# Changing a minibinder against a GNAT family acetyltransferase

The target is a GNAT family acetyltransferase from Pseudomonadota.

Target sequence: MKITFVHLTESHFSLLLKWLEEKHVKTWWDPDVHWTDELIFKKYADYVKGYKLAHGTPKPIYPYIICVDEKPIGYIQLYNAHDFLRSKSLQGLPQCLAAFDVLIGEPDFLKRGIGTSAITIFLNQYATSYTHIFVDPESSNVAAIRAYEKAGFQKLGLQPDTNELWMIKQTHT

Starting binder sequence: DRQREIRARIHQKLKYLLDWYADILTEAESQAVLAAGERGQALVPLFPDSVSEDEVVDEGYAVVLSPLEAILRAKAAQ

Computed backbone of the complex, before any changes:
């Protein structure tokens, strides 16, 4: 079993639409959106070009399809945590900080440790220029939290008046 | 407690909303949306326990929609 990553292309958009409407994904990934081909293009077309606009300014984003034995099974995106506005300030966290978001889209690939392996391999390959990596899963997403802990993330704590559980990992030291 | 959980749910909906519009909102506009969200959260104690949590979440979140709509209309006119 070999885990590889392919940069997002427009040819992946129908697959991404399928995944984002799967119940196990939709619960955690833009749950209020009713996805269509138009909405996928509206949100992800700039990601294919390597950026997401922040107040009209392009900021880098690194979107990848997760493949197992060359089969697309999920999606992961990496970015500088400080490039995008957040509802809670990241003050006090390291300045050289990556964030990522991940989904396993194909149901047959859930509960096989693939999420933990994909995260570990991806971060070791693509996040090497950052000192730390940050995630903020919902506190009720026990499966994601467990996968992040197995990938070496440590809990920082539940943010006040939120369901945000902040977690962090050092990249190499 | 029930009120804290409802405020947390309103906050989560705000996060998704801000992420969705991150490409076009200025920092000031984003802060205005967050402030509206805080006003929506401040309504939570005013609802009797007979009103469902889902309904209270929806009512608190709805406070955000009018300011957001005004911002989006102003941008479309440019």
């Amino acid at each position: 079993m070999k885990i590889t990553f392919v940069h997002l292309t427009e040819s992946h958009f129908s697959l991404l639409l399928k995944w984002l409407e799967e119940k196990h994904v939709k619960t955690w990934w833009d749950p209020d959106v009713h996805w269509t081909d138009e909405l996928i293009f509206k949100k992800y077309a700039d990601y294919v070009k390597g950026y997401k606009l922040a107040h009209g300014t392009p900021k880098p984003i690194y979107p990848y399809i997760i493949c197992v034995d060359e089969k697309p099974i999920g999606y992961i995106q990496l970015y500088n945590a400080h490039d995008f506005l957040r509802s809670k300030s990241l003050q006090g966290l390291p300045q050289c900080l990556a964030a990522f978001d991940v989904l396993i889209g194909e149901p047959d690939f859930l509960k096989r440790g693939i999420g933990t392996s994909a995260i570990t391999i991806f971060l070791n390959q693509y996040a090497t220029s950052y000192t730390h990596i940050f995630v903020d899963p919902e506190s009720s997403n026990v499966a994601a939290i467990r996968a992040y802990e197995k990938a070496g993330f440590q809990k920082l704590g539940l943010q006040p008046d939120t369901n945000e559980l902040w977690m962090i990992k050092q990249t190499h030291t | 407690d029930r009120q804290r959980e409802i405020r947390a749910r309103i906050h989560q909906k705000l996060k998704y909303l801000l992420d969705w519009y991150a490409d076009i909102l200025t920092e000031a506009e984003s802060q205005a949306v967050l402030a509206a969200g805080e006003r929506g959260q401040a309504l939570v104690p005013l609802f009797p326990d007979s009103v469902s949590e889902d309904e209270v979440v929806d009512e608190g979140y709805a406070v955000v929609l009018s300011p957001l709509e005004a911002i989006l209309r102003a941008k479309a006119a440019q």

All structures and binding outcomes here are computed predictions, not measurements.

## Trial 1

Is Y16K/Q41H in the starting binder a reason to worry about binding?

Result: Yes, binding is predicted to worsen. Binder Y16 originally rests against target D30 and P31 and hydrogen bonds to target E138 and the W28 backbone, while binder Q41 only grazes target D161. The variant cannot be placed reliably. Losing the aromatic ring is a plausible cause, though the two changes are not separated.

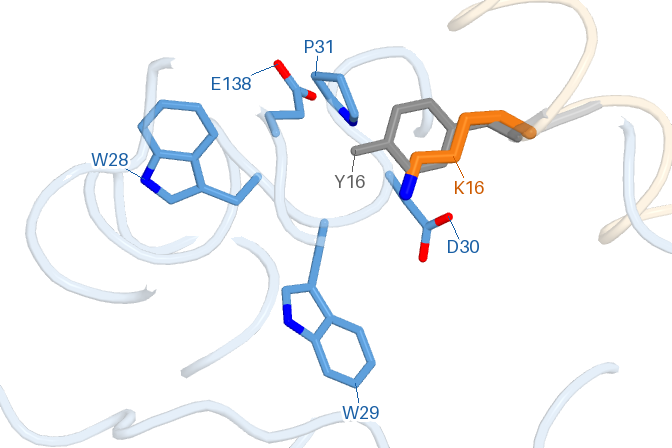
Y16K near target W28, D30, P31 and E138, with the old side chain gray, the new one orange and target residues blue. Only one of the repeated predictions is pictured each time, with dashes for its possible hydrogen bonds; the description keeps to bonds found in a majority of the models.

## Trial 2

Is the E5Q variant likely to gain or lose affinity?

Result: Likely neither; predicted affinity holds. Neither glutamate nor glutamine at binder position 5 keeps a steady hold on the target, so the charge seems to matter little here. The starting design stays.

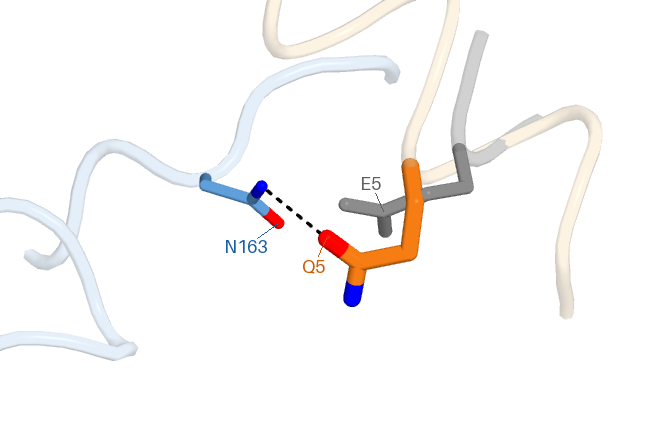
E5Q beside target N163.

## Trial 3

Does R4W/R7H/L25Y make a better binder?

Result: No, it is predicted to make a worse one. Beforehand, binder R4 hydrogen bonds to the target T162 backbone, binder R7 forms a salt bridge with target D161, and the backbone of binder loop residue L25 bonds to target H55. No dependable pose emerges afterward. Removing two arginines near an acidic loop may hurt, but no single change can be blamed.

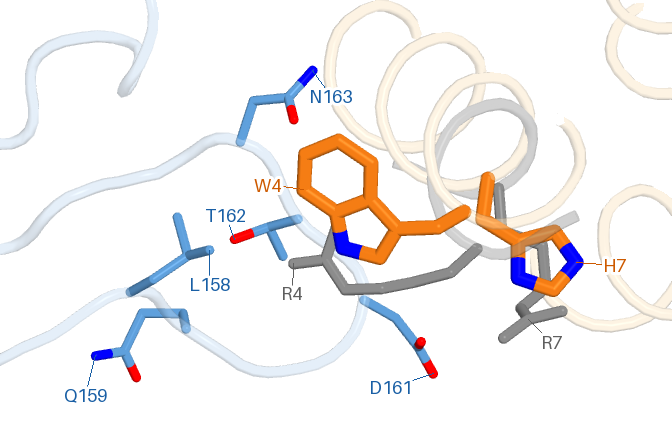
R4W and R7H laid onto the earlier pose, near target D161, T162 and N163.

## Trial 4

Should E5N/D23N/E27K raise concern about binding?

Result: Yes, modelled binding weakens. In the starting design, binder D23 lies against target L53 and shares a backbone hydrogen bond with target G56. Binder E27 brushes target H55, and binder E5 has no lasting contact. The changes replace three negative charges with two amides and a positive charge, but the variant's placement is uncertain, so contacts cannot explain the loss.

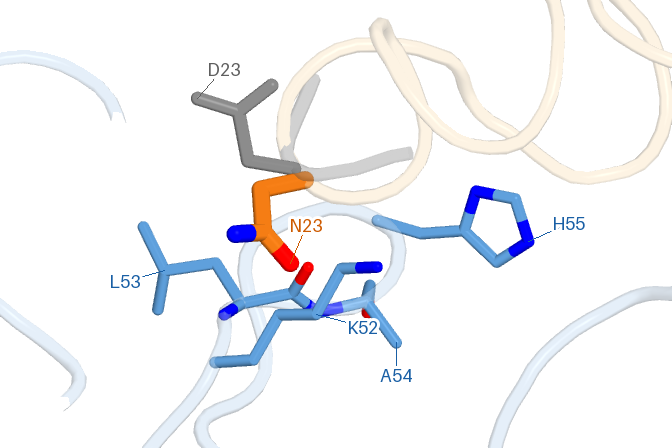
D23N laid onto the earlier pose, near target K52, L53, A54 and H55.

## Trial 5

Which way is affinity likely to move with H11Y/D19N/Q41M?

Result: It is predicted to fall. Binder H11 originally sits against target S87 and T162, hydrogen bonding to the serine, and binder D19 forms salt bridges with target K43 and K52. Neutral asparagine cannot keep that charge pairing, which may contribute. The variant has no trustworthy pose, however, and the larger tyrosine or the methionine could also matter.

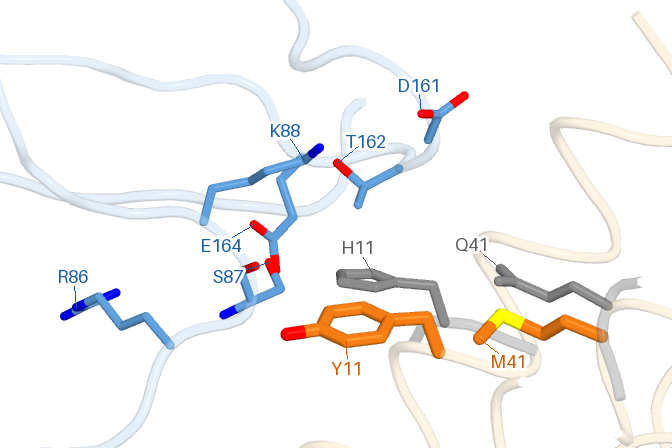
H11Y and Q41M near target S87, D161, T162 and E164.

## Trial 6

Does Y16P improve the binder?

Result: No, predicted binding is worse. Proline removes the aromatic ring that lies on target D30 and P31, and it lacks the backbone NH that would help hold the binder's first helix together. Either effect could explain the loss, as no reliable pose distinguishes them. The starting design remains the best design so far.

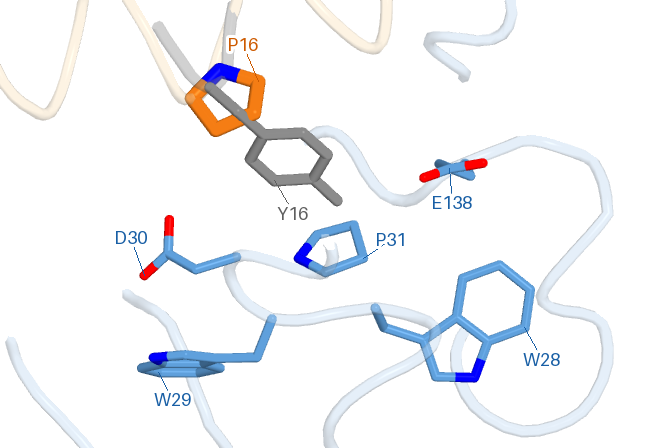
Y16P laid onto the earlier pose, near target W28, D30, P31 and E138.

## Trial 7

Is A22T a reason to worry about binding?

Result: No, it is expected to enhance binding, and it is carried forward. Binder position 22, late in the first helix, keeps its backbone hydrogen bond with target H55. Binder L25 loses its bond to that histidine, but binder E27 and S30 now press against it, with S30 adding a hydrogen bond. Threonine may therefore help indirectly, by shifting how the second helix meets the target.

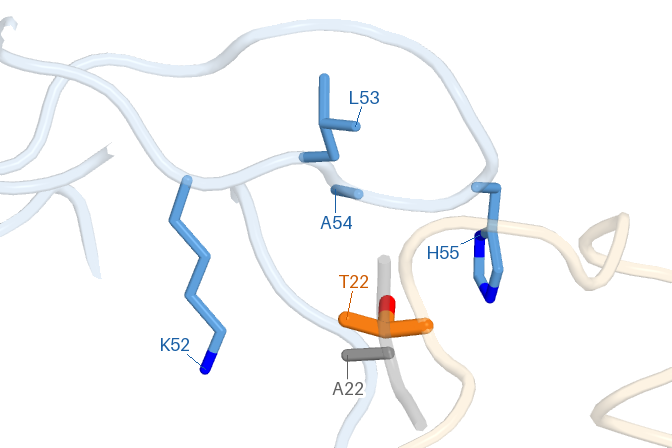
A22T beside target K52, L53, A54 and H55.

## Trial 8

Is Q12R/Q41R/E59A likely to raise or lower affinity?

Result: It is predicted to raise it, and all three changes are kept. Binder Q12 hydrogen bonds to target E138, whereas R12 forms a salt bridge with it, lies along target W28 and P31, and bonds to the target T27 backbone. Binder R41 turns a glancing contact with target D161 into another salt bridge. Binder position 59, in the third helix, has no steady contact either way. Pairing arginines with target acids probably helps, though no change is tested alone.

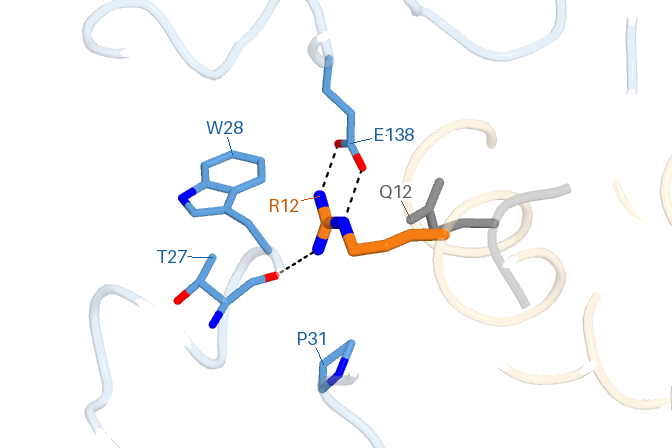
Q12R among target T27, W28, P31 and E138.

## Trial 9

Does R4S/E27D make a better binder?

Result: No, predicted binding is about the same, and neither change is kept. Binder S4 contacts target N163 as R4 does. The shorter binder D27 only skims target H55 and L85, while binder S30 shifts its packing from the former to the latter. Both positions appear to tolerate shorter polar side chains.

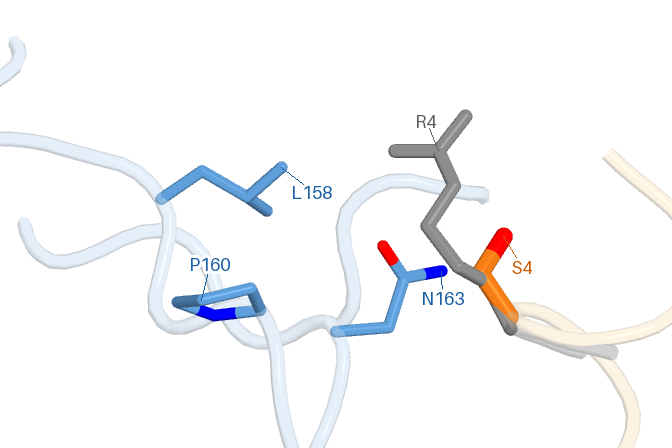
R4S near target L158, P160 and N163.

## Trial 10

Should A8I/L34K raise concern about binding?

Result: Yes, binding is predicted to worsen greatly. Binder position 8 touches target N163 as either residue. In the second helix, binder L34 nestles against target L85 and S87; K34 keeps the first contact, loses the second and bonds to the target R86 backbone. Binder R12 also leaves target W28. A charge beside a leucine may be unfavorable, and branched isoleucine may fit poorly, but their effects are not separated.

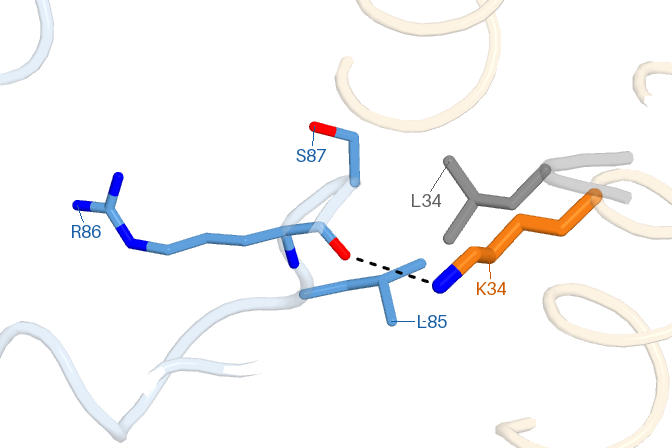
L34K beside target L85, R86 and S87.

## Trial 11

Is the D19L/E27N variant likely to gain or lose affinity?

Result: It is predicted to lose a great deal. Leucine cannot replace the salt bridges from binder D19 to target K43 and K52, and binder E27, which leans on target H55, is also replaced. The variant has no credible pose. Since binder position 27 tolerates aspartate in trial 9, the lost lysine pairing is the likelier cause, consistent with trial 5.

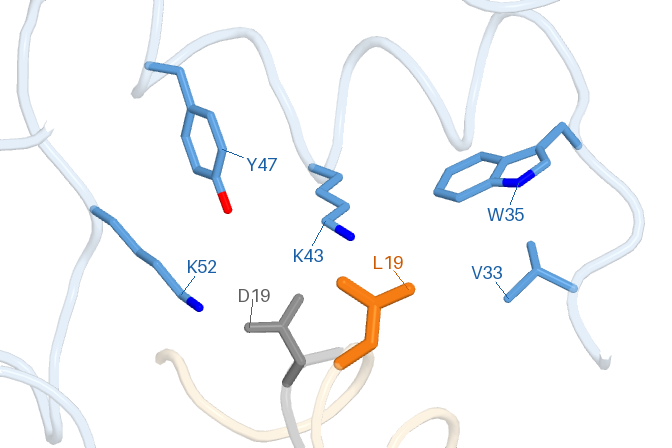
D19L near target V33, W35, K43, Y47 and K52.

## Trial 12

Does D23L improve the binder?

Result: No, modelled binding is weaker. Binder D23, at the end of the first helix, sits against target L53, but L23 hardly reaches it. Binder D19 also comes close to the like-charged target D30, and new packing by binder L18 and T22 does not compensate. A bulky hydrophobic side chain seems ill suited to this helix end, even beside a target leucine.

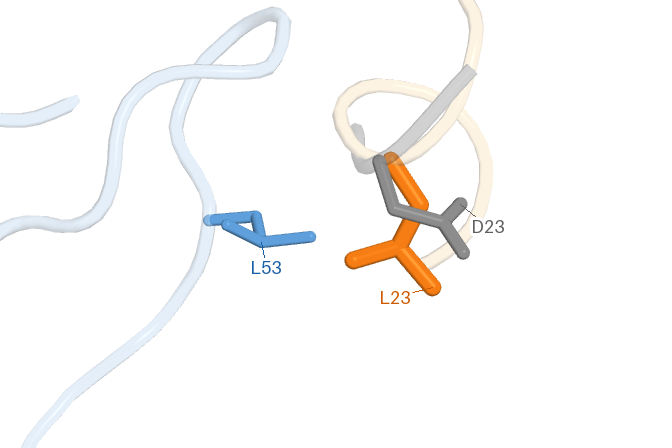
D23L beside target L53.

## Trial 13

Is H11N a reason to worry about binding?

Result: No, binding is predicted to improve, and H11N joins the best design so far. By this stage binder H11 only rests against target T162. Asparagine keeps that contact and hydrogen bonds to target S87 and E164, although binder L34 slips off the serine. The compact amide, able to donate and accept hydrogen bonds, appears to fit this polar spot better than the ring.

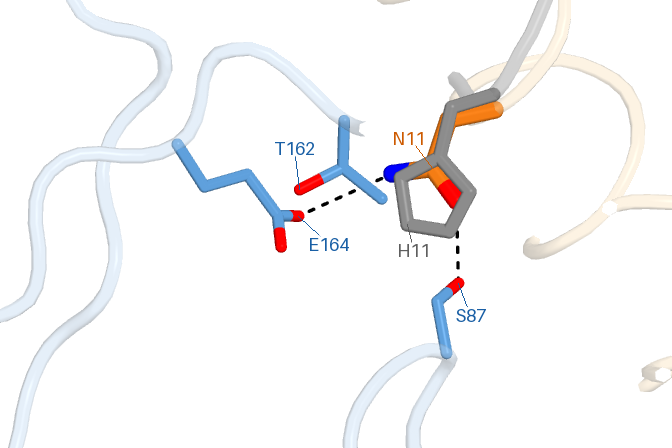
H11N among target S87, T162 and E164.

## Trial 14

Which way is affinity likely to move with E5A/K15S/L25V?

Result: It is predicted to fall sharply. In the best design so far, binder E5 hydrogen bonds to target S140 and N163, and binder K15 forms a salt bridge with target E164. Alanine and serine lose these interactions and make only faint contact. Binder position 25 grazes target H55 either way. The lost polar links probably account for the drop, though their shares are unknown.

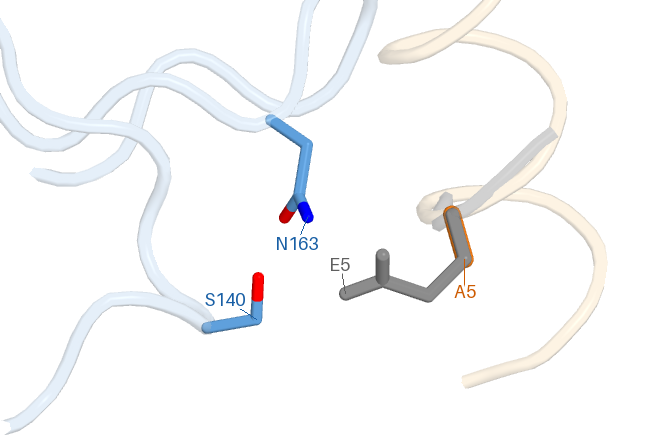
E5A near target S140 and N163.

## Trial 15

Does D23G/L25W make a better binder?

Result: Yes, it is predicted to, and both changes are carried forward. Binder G23 gives up packing against target L53 for a backbone hydrogen bond with target G56, while binder W25, like L25, only brushes target H55. Binder R4, L18 and L34 gain contacts with target L158, R86 and S87, respectively, as binder R7 and R12 lose some of theirs. Glycine's flexibility may let the helix end settle better, but tryptophan could also contribute.

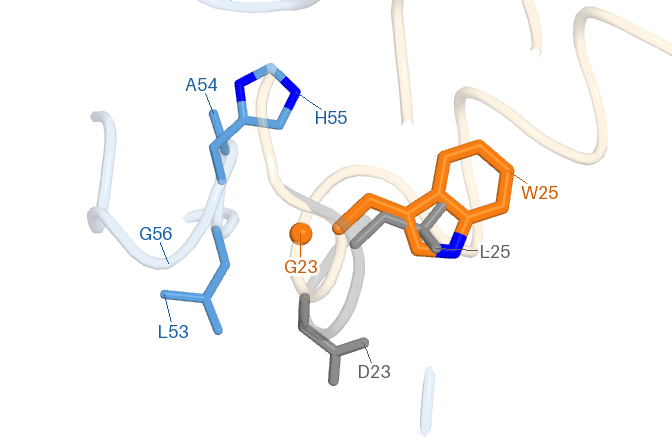
D23G and L25W near target L53, A54, H55 and G56.

## Trial 16

Should L14Y/L34Y raise concern about binding?

Result: Yes, computed binding is far worse. Both binder leucines lie against target S87, with L34 also meeting target L85. Binder Y14 has no steady contact, while binder Y34 leaves target L85, lies on target S87 and K88, and bonds to the target S89 backbone. Binder L18 loses target R86. The larger rings may fit this loop poorly, or disturb packing between the binder's helices.

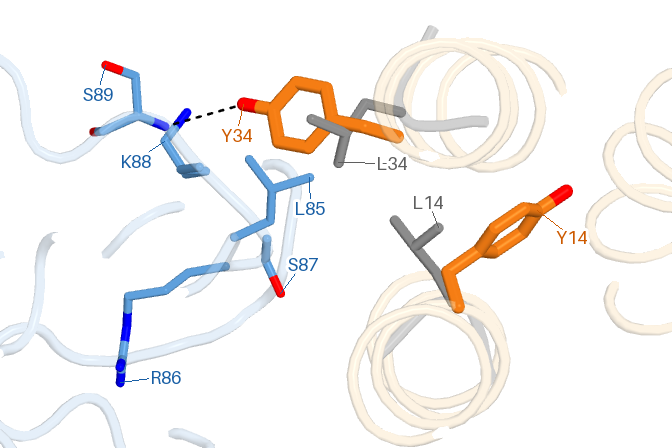
L34Y and L14Y along target L85, R86, S87, K88 and S89.

## Trial 17

Is the Y16F variant likely to gain or lose affinity?

Result: Likely neither; affinity is expected to hold, and binder Y16 stays. Tyrosine now rests on target V33 without its original hydrogen bonds, and phenylalanine does the same. Alongside the lysine and proline variants, this suggests that the ring matters more than the hydroxyl.

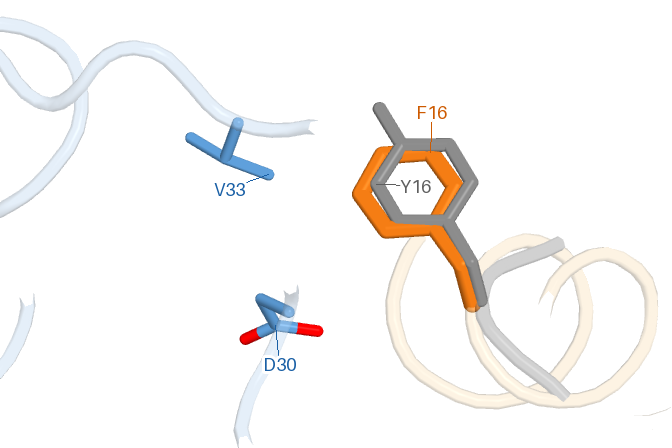
Y16F beside target D30 and V33.

## Trial 18

Does T22E/G23D/Q31E improve the binder?

Result: No, predicted binding worsens, and the changes are dropped. Binder E22 adds a salt bridge with target K52 and contacts with target A54, F84 and L85. Binder D23 regains target L53 while keeping the bond to target G56. However, binder E31 loses a faint contact with target L85, and binder S30 and L34 lose packing on target H55 and S87, respectively. The contacts do not clearly explain the result; three added negative charges or the loss of glycine may outweigh the gains.

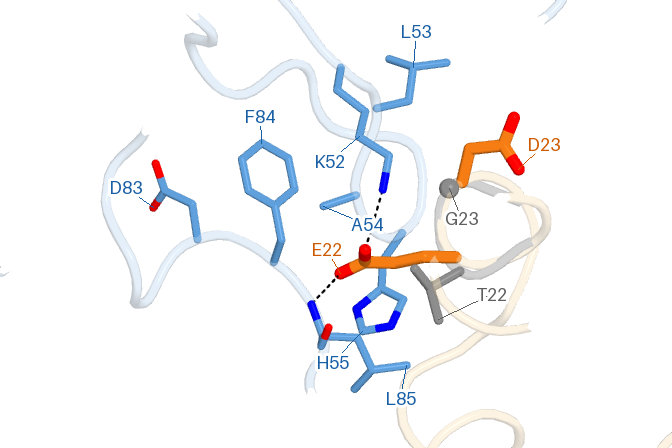
T22E and G23D near target K52, L53, H55, F84 and L85.

## The final design and what the predictions favor

The best design overall comes from trial 15. It carries H11N/Q12R/A22T/D23G/L25W/Q41R/E59A and is predicted to bind far better than the start, with a confidently modelled interface.

Final binder sequence: DRQREIRARINRKLKYLLDWYTGIWTEAESQAVLAAGERGRALVPLFPDSVSEDEVVDAGYAVVLSPLEAILRAKAAQ

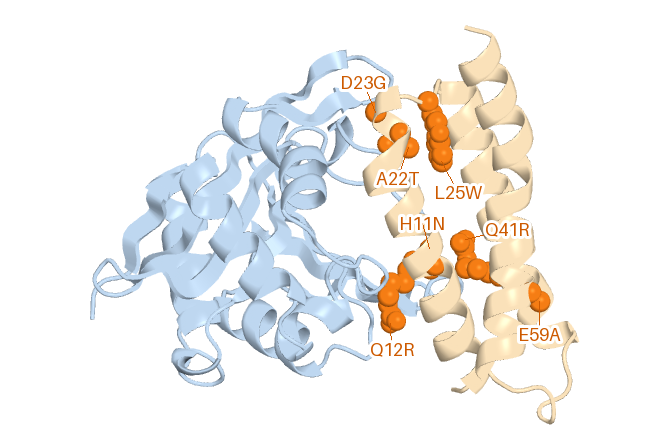
The final complex, with the target pale blue, the binder pale orange and side chains that differ from the start as orange spheres.

The predictions favor a binder whose first helix carries most of the interface, with charges matched locally. Positive side chains at binder R12, K13 and K15, plus R41 from the second helix, pair with target E138, D32, E164 and D161, respectively. An acid at binder position 19 meets target K43 and K52, and a small amide at binder position 11 links target S87 and E164.

They also favor an aromatic ring at binder position 16 and leucines at binder positions 14 and 34, against the target loop around S87. Binder W20 lies on target W35, L39 and K43, though no trial tests it. Near target H55 and G56, the preferred binder has T22 and the G23/W25 pair, with positions 22 and 23 bonding through their backbones.

The predictions disfavor proline at binder position 16 and leucine at 23. With less certainty, because the changes come in groups, they also argue against removing the charges of binder R7, K15 or D19, or replacing those leucines with charged or larger side chains. Added contacts alone do not ensure better predicted binding.